How does a binder grip a mostly helical surface where oily side chains lie close to charged ones? Covering nonpolar atoms releases water and generally helps, but covering a polar group costs energy unless it finds a partner. That is the problem posed by this site on a bacterial DUF1801 domain-containing protein, and the binder facing it is a nanobody.

Target sequence: MGVREEISKIPKLKNIGLALIDYIESLYPGIIFELKTKRWVPSENFVTFTVQHARAQNIVISLRGNPKEFLEFEELPLREGMGYGAYTECTLERANQLPALAMHVRKAYELYSEGSTRDKKHPKITEI

Starting nanobody: EVQLVESGGGLVQAGGSLRLSCVASGITFSKFLIAWYRQPPGNERDWVATIIRKLPVLADSVKGRFTVSRDNAKNTLYLQMNSLEPEDTATYYCWDAHQPIWGQGTLVTVSS

Folding the sequences together gives this model.
Amino acid sequence: MGVREEISKIPKLKNIGLALIDYIESLYPGIIFELKTKRWVPSENFVTFTVQHARAQNIVISLRGNPKEFLEFEELPLREGMGYGAYTECTLERANQLPALAMHVRKAYELYSEGSTRDKKHPKITEI
Amino acid sequence: EVQLVESGGGLVQAGGSLRLSCVASGITFSKFLIAWYRQPPGNERDWVATIIRKLPVLADSVKGRFTVSRDNAKNTLYLQMNSLEPEDTATYYCWDAHQPIWGQGTLVTVSS
Repeated sequence: MGVREEISKIPKLKNIGLALIDYIESLYPGIIFELKTKRWVPSENFVTFTVQHARAQNIVISLRGNPKEFLEFEELPLREGMGYGAYTECTLERANQLPALAMHVRKAYELYSEGSTRDKKHPKITEI
Repeated sequence: EVQLVESGGGLVQAGGSLRLSCVASGITFSKFLIAWYRQPPGNERDWVATIIRKLPVLADSVKGRFTVSRDNAKNTLYLQMNSLEPEDTATYYCWDAHQPIWGQGTLVTVSS
């Protein structure tokens, strides 16, 4: 079973989840996702997914980088992930979250590749 | 320098169709997430549609009526709007996630 097939088990998120995978592949062509325990881990480990299709019907996203590195938007709350500030988490559950999430995935890719930090306020994405 | 320019807005009767364009300059269009938003008079901007490579995603309120497509050779994103309703009256903006950056907007007015 592949990452796209598992995402497709959540009908309300299928299109936005597949779009997110397509975006990640545009950042790093040829990226390969492997299922490790319950997390989908790419060969370039800047973003991981836990697909929760039984009860929650959402996707938990883990991003490489401290929450302070990300511009938080009202539609996509961020929280601290594992690793004492090394990761940031959010939950994908609605289609209008996709633009904000894509920005964060791109930022995580940049941090993974280069490393740098900056703090910012948390506007709505439409206010910037 | 990245710029986004919307066009194609205008006055159309309910039930009619309109095609909006968003032309991007300064970057390779195929690698960016581009989205359409709209701002009805006196309201906040609302998300309408996103396209990433070839996969469109649309808001529930416009599914079945709107389609989104892209022409990478022209660095252009299209929003095809069919079966327009007065509630679709808004300024339509395209948005790019890279900077991020907004276009200047194009006004669509749907009369009854």

Numbering runs sequentially along each chain, without an antibody scheme. The target offers a nonpolar patch (A19, Y23, L98, P99, A102, M103), with acidic D22 and E25 and basic R106 nearby. Each mutant makes one change to the working design, meaning the best nanobody so far. All structures and shifts in binding are computed predictions, and none is confirmed by measurement.

## Mutant 1: V57A

Q: How does V57A, in CDR2, affect the thermodynamic favourability of binding?

A: It is predicted to go down. The binder's V57 rests against target N15 and I16. With alanine, the complex cannot be modelled reliably, so the new contacts are unknown. Plausibly a lone methyl group covers too little of this helix. Valine stays.

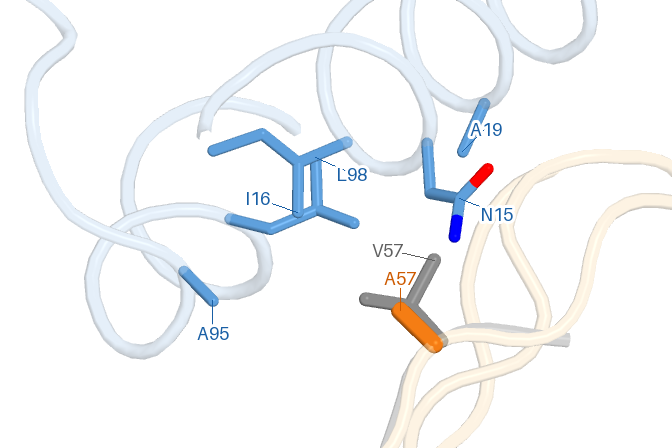
V57A laid onto the earlier pose near target N15, I16 and A19, with the old side chain gray, the new one orange and target residues blue. Only one of the repeated predictions is pictured each time, with dashes for its possible hydrogen bonds; only those that persist from model to model count as bonds in the text.

## Mutant 2: I52Q

Q: Could I52Q, in CDR2, give the binder a tighter hold?

A: No, a looser hold is predicted. The binder's I52 touches target A19, D22, Y23 and L98. Glutamine hydrogen-bonds to D22 but leaves Y23 and L98, and the binder shifts, trading contacts elsewhere. The new bond apparently cannot repay the lost nonpolar contact. The change is dropped.

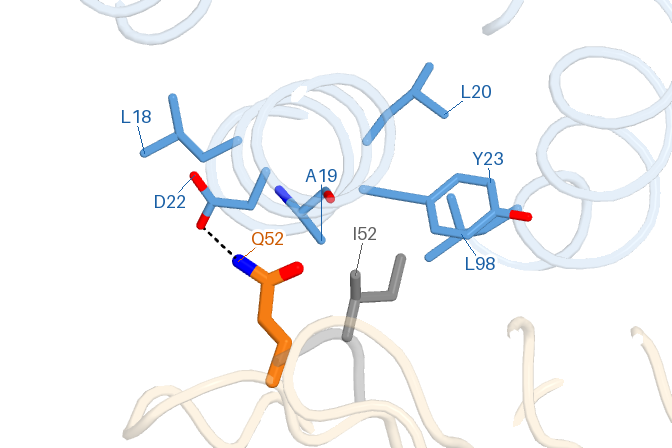
I52Q with target A19, D22, Y23 and L98.

## Mutant 3: I52Y

Q: After I52Y, how well does this binder bind?

A: Probably less well than before. Tyrosine keeps target D22 and Y23 but loses A19 and L98, and the binder's E44 comes near the similarly negative target E74. A long, flat ring may fit poorly where a branched chain sat. Isoleucine remains.

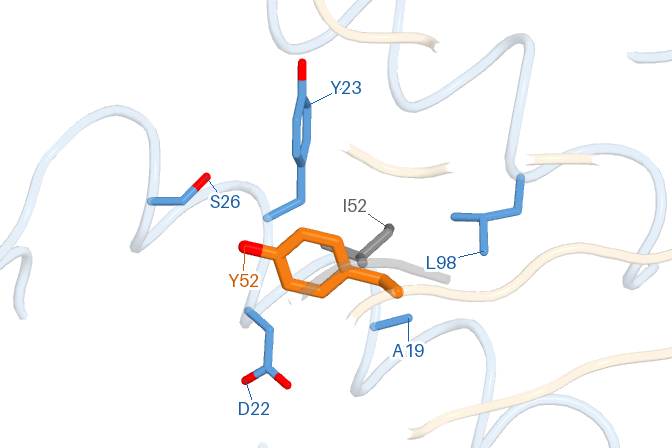
I52Y with target A19, D22, Y23, S26 and L98.

## Mutant 4: L33I

Q: Is complex formation favoured or disfavoured by L33I, in CDR1?

A: Neither, by prediction. The binder's L33 lies against target Y23, P99 and A102. Isoleucine gives up P99 but has the same size and oily character, which may explain the even result. The working design keeps leucine.

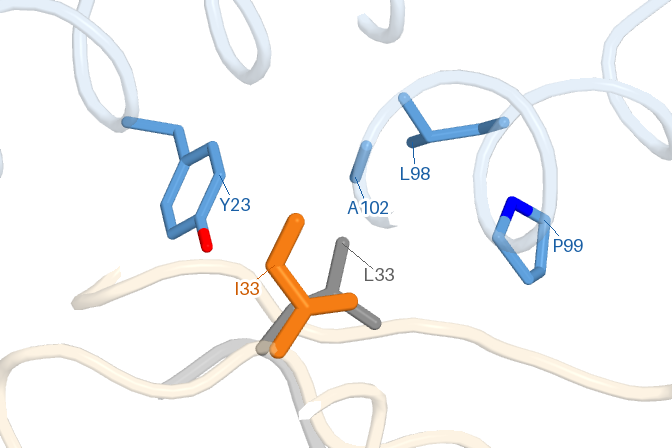
L33I with target Y23, L98, P99 and A102.

## Mutant 5: T50G

Q: Suppose T50G were introduced into CDR2. What would happen to binding?

A: It would probably weaken. The binder's T50 meets target L98, whereas glycine makes no lasting contact. The pose moves, and although binder Y37 gains target P99, binder W47, R53 and L55 lose A95, D22 and L18 respectively. Threonine seems to help seat the interface, and it stays.

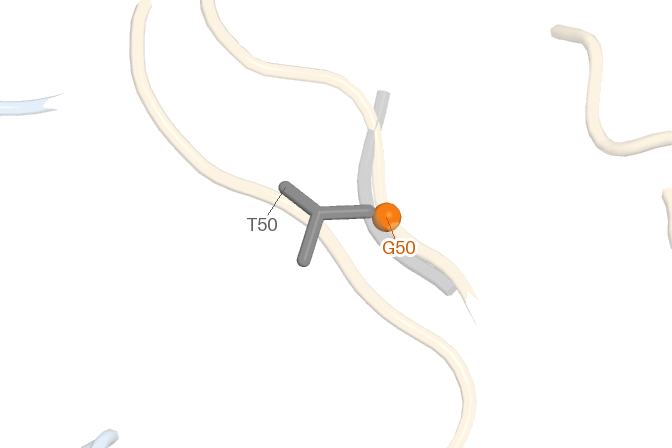
T50G, with the old binder laid onto the new pose and no target residue close enough to draw.

## Mutant 6: I52V

Q: Does I52V improve binding to the target?

A: Yes, it is predicted to. Valine, one carbon smaller, lets go of target L98 but retains A19, D22 and Y23. The binder's framework residues Y37 and W47 now reach target P99, and its K31 forms a backbone hydrogen bond with target S26, which binder R53 leaves. A compact nonpolar side chain may let the surrounding surfaces settle together. This mutant becomes the working design.

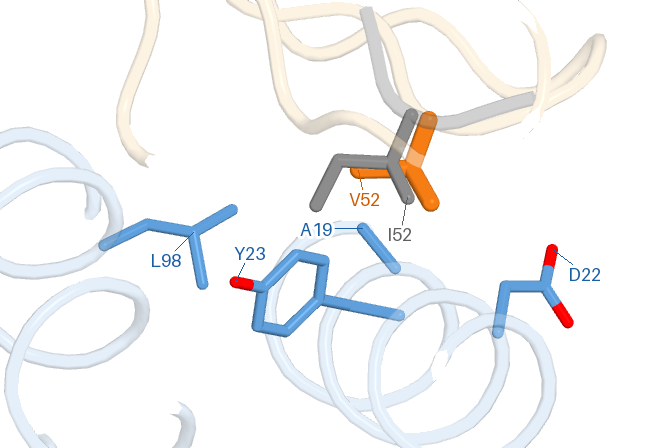
I52V with target A19, D22, Y23 and L98.

## Mutant 7: L55F

Q: What does L55F, in CDR2, do to the favourability of binding?

A: It is predicted to lower it. Leucine and phenylalanine both touch target L18 and A19, and the binder's R53 even moves away from the positive target R4. These contacts do not explain the decline, though the ring may be too bulky. Leucine is retained.

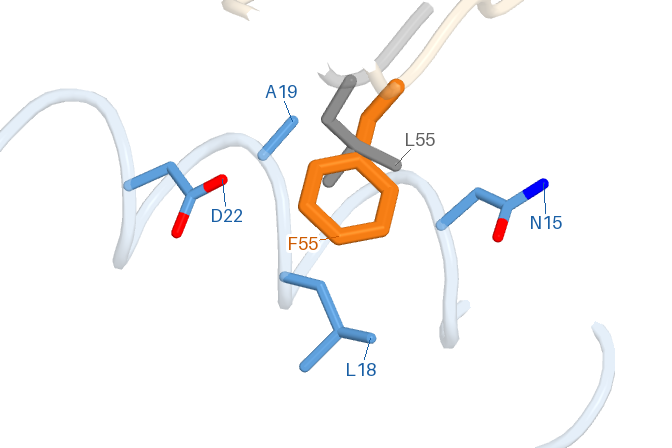
L55F with target N15, L18, A19 and D22.

## Mutant 8: L33E

Q: Could L33E tighten the binder's hold?

A: No, the predicted hold is far looser. In the working design, L33 sits among target Y23, L98 and A102. Glutamate yields no trustworthy model of the complex. The likely cause is the cost of stripping water from a charge in such nonpolar surroundings. The change is discarded.

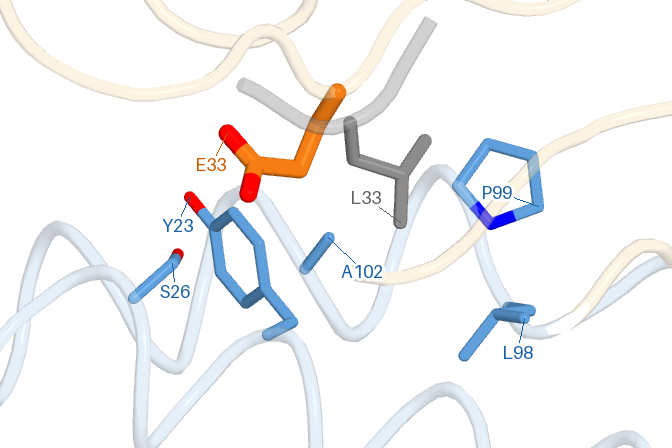
L33E laid onto the earlier pose, with target Y23, L98, P99 and A102.

## Mutant 9: F32I

Q: How well does the binder bind after F32I, in CDR1?

A: Probably about as well as before. Neither side chain engages the target consistently, so there seems little to win or lose. The backbone hydrogen bond between binder K31 and target S26 disappears without evident cost. Phenylalanine stays.

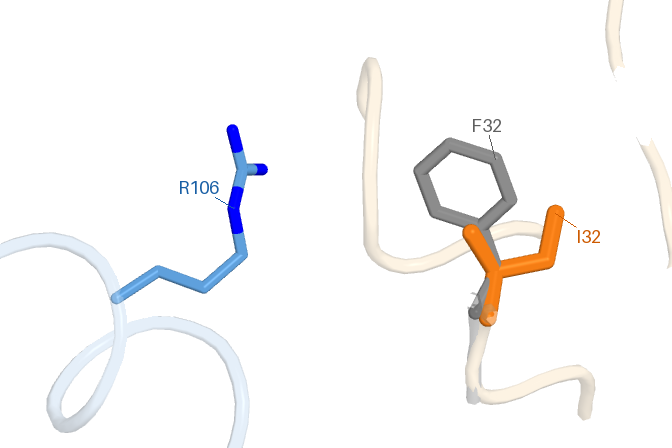
F32I with target R106.

## Mutant 10: R53G

Q: Does R53G, in CDR2, favour or disfavour complex formation?

A: It is predicted to disfavour it. The binder's R53 leans on target D22 and forms a salt bridge with E25, although it also lies near the positive R4. Glycine removes all of this. The attraction to the acids seems to outweigh the repulsion, though glycine may also loosen the loop. Arginine is kept.

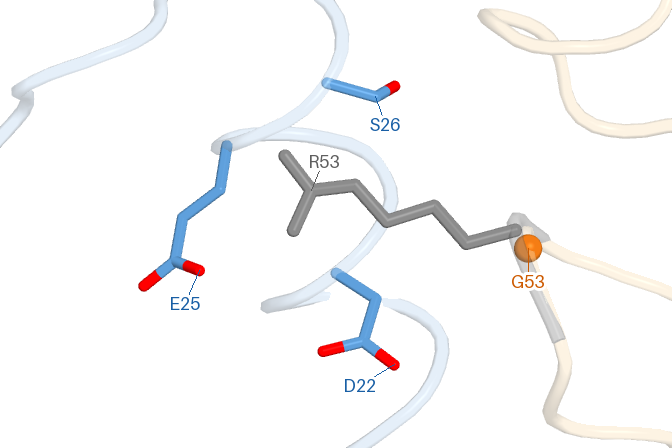
R53G with target D22, E25 and S26.

## Mutant 11: P100F

Q: Suppose CDR3 carried P100F. What would happen to binding?

A: It would probably weaken. The binder's P100 touches target M103, and phenylalanine adds L71 and F73. However, binder K31 loses its hydrogen bond to target S26, and binder R53 slips off D22. Proline's rigid ring may hold the loop in a shape worth more than the added contact. Proline remains.

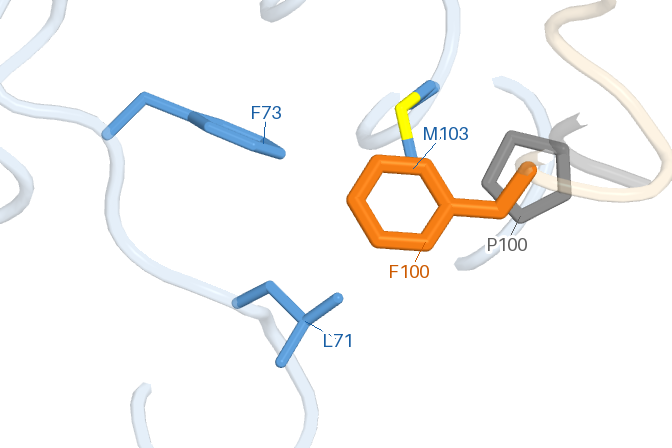
P100F with target L71, F73 and M103.

## Mutant 12: L33F

Q: Does L33F improve binding?

A: Yes, according to the prediction. Phenylalanine keeps leucine's contacts with target Y23, L98 and A102 and extends to P99. The binder's V57 moves from target I16 to L98, while backbone hydrogen bonds from binder K31 to S26 and binder H98 to R106 are lost. Fuller coverage of the nonpolar patch appears to outweigh those losses. The working design now carries I52V and L33F.

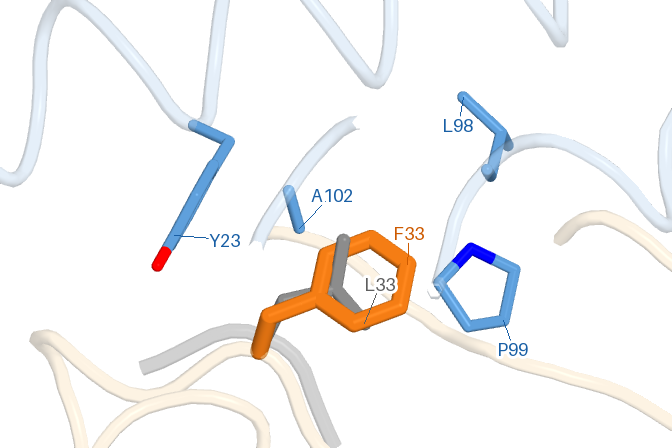
L33F with target Y23, L98, P99 and A102.

## Mutant 13: A97E

Q: How is the favourability of binding affected by A97E, in CDR3?

A: It is predicted to stay much the same. The binder's A97 nestles against target A102 and M103. Glutamate exchanges these for a hydrogen bond to Y23 and a salt bridge with R106. Binder F32 also reaches R106, but binder H98 loses its hydrogen bond to it. Gains and losses seem to cancel, and alanine stays.

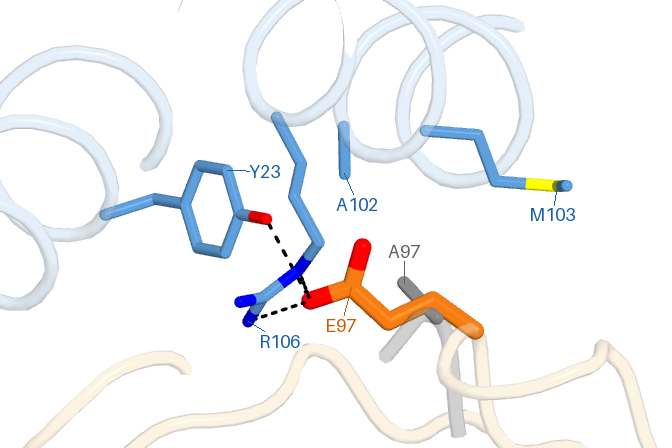
A97E with target Y23, A102, M103 and R106.

## Mutant 14: L55T

Q: Could L55T give the binder a tighter hold?

A: No, the predicted hold stays similar. Like leucine, threonine touches target N15, L18 and A19, and it adds a hydrogen bond to D22. Binder P56 gains a backbone hydrogen bond with N15, and binder V57 regains target I16. These gains may only offset the smaller nonpolar surface. The working design is unchanged.

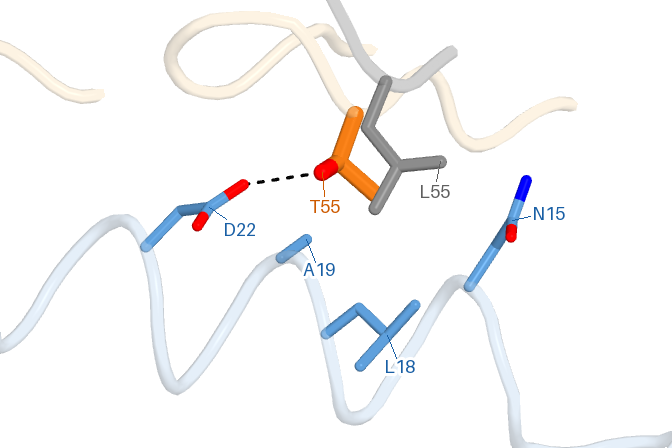
L55T with target N15, L18, A19 and D22.

## Mutant 15: F33G

Q: After F33G, how well does this binder bind?

A: Probably far less well. Glycine removes the ring that spans target Y23, L98, P99 and A102, and no dependable binding arrangement emerges. Presumably it leaves a hollow in the middle of the interface. Phenylalanine is retained.

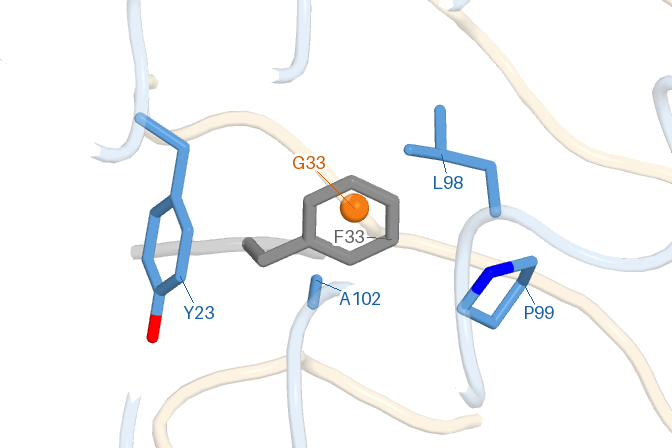
F33G with target Y23, L98, P99 and A102.

## Mutant 16: F33V

Q: Is complex formation favoured or disfavoured by F33V?

A: Strongly disfavoured, by prediction. Valine reaches target Y23 and A102 but not L98 or P99, and the binder's R53 loses its salt bridges with target D22 and E25. Isoleucine made the same direct contacts at position 33 and matched leucine, but it is larger and was judged in an earlier design. Side-chain volume seems to matter here, so F33 stays.

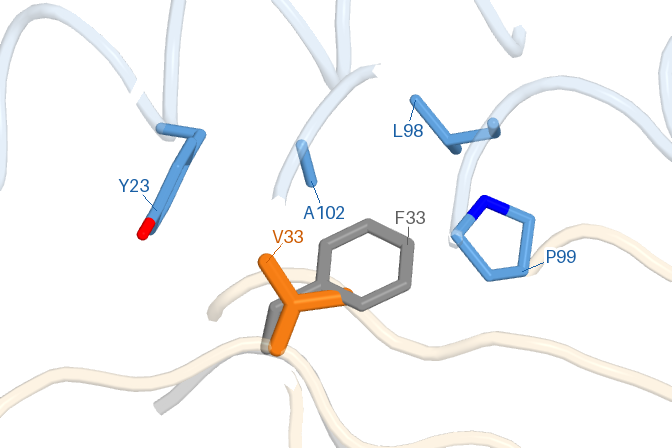
F33V with target Y23, L98, P99 and A102.

## Mutant 17: V52H

Q: Suppose V52H were introduced. What would happen to binding?

A: It would probably weaken. Histidine keeps target D22 and Y23 and hydrogen-bonds to S26, but leaves A19. Binder F33 also loses target P99, and binder V57 swaps L98 for I16. As with glutamine and tyrosine, a larger, more polar group seems to disturb the fit. Valine remains.

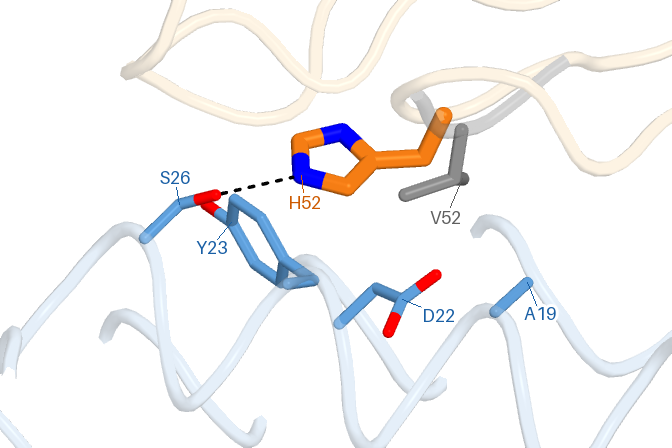
V52H with target A19, D22, Y23 and S26.

## What this target wants

The best design carries I52V and L33F. It is predicted to bind far better than the starting nanobody, and its interface is modelled with confidence.

Final sequence: EVQLVESGGGLVQAGGSLRLSCVASGITFSKFFIAWYRQPPGNERDWVATIVRKLPVLADSVKGRFTVSRDNAKNTLYLQMNSLEPEDTATYYCWDAHQPIWGQGTLVTVSS

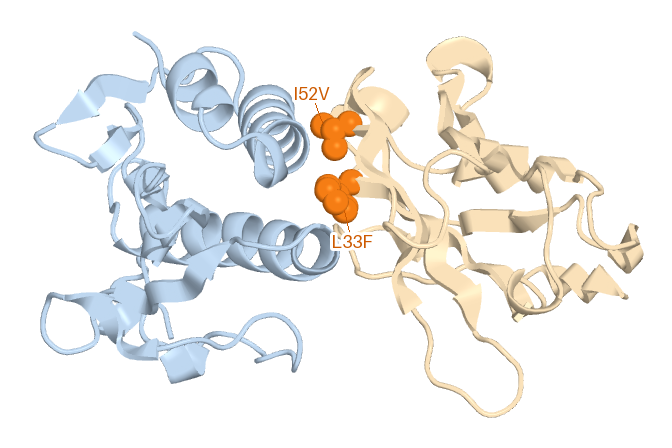
The whole final complex, with the target pale blue, the binder pale orange and side chains that differ from the start as orange spheres.

The predictions favour a large nonpolar side chain at binder position 33, with phenylalanine the best tried, covering target Y23, L98, P99 and A102. At binder position 52 they favour compact valine against target A19, D22 and Y23. Binder Y37, W47 and W95 surround target P99, and binder H98 hydrogen-bonds to R106, though none of these binder residues was varied.

Around that core, the predictions favour keeping the binder's R53 beside the target's acids, along with its T50, V57 and P100. Binder position 55 accepts leucine or threonine, 97 accepts alanine or glutamate, and 32 accepts phenylalanine or isoleucine.

They disfavour a small or negatively charged residue at 33, a larger polar one at 52, phenylalanine at 55 or 100, and trimming 50, 53 or 57. On this surface, a close nonpolar fit appears to count for more than added hydrogen bonds.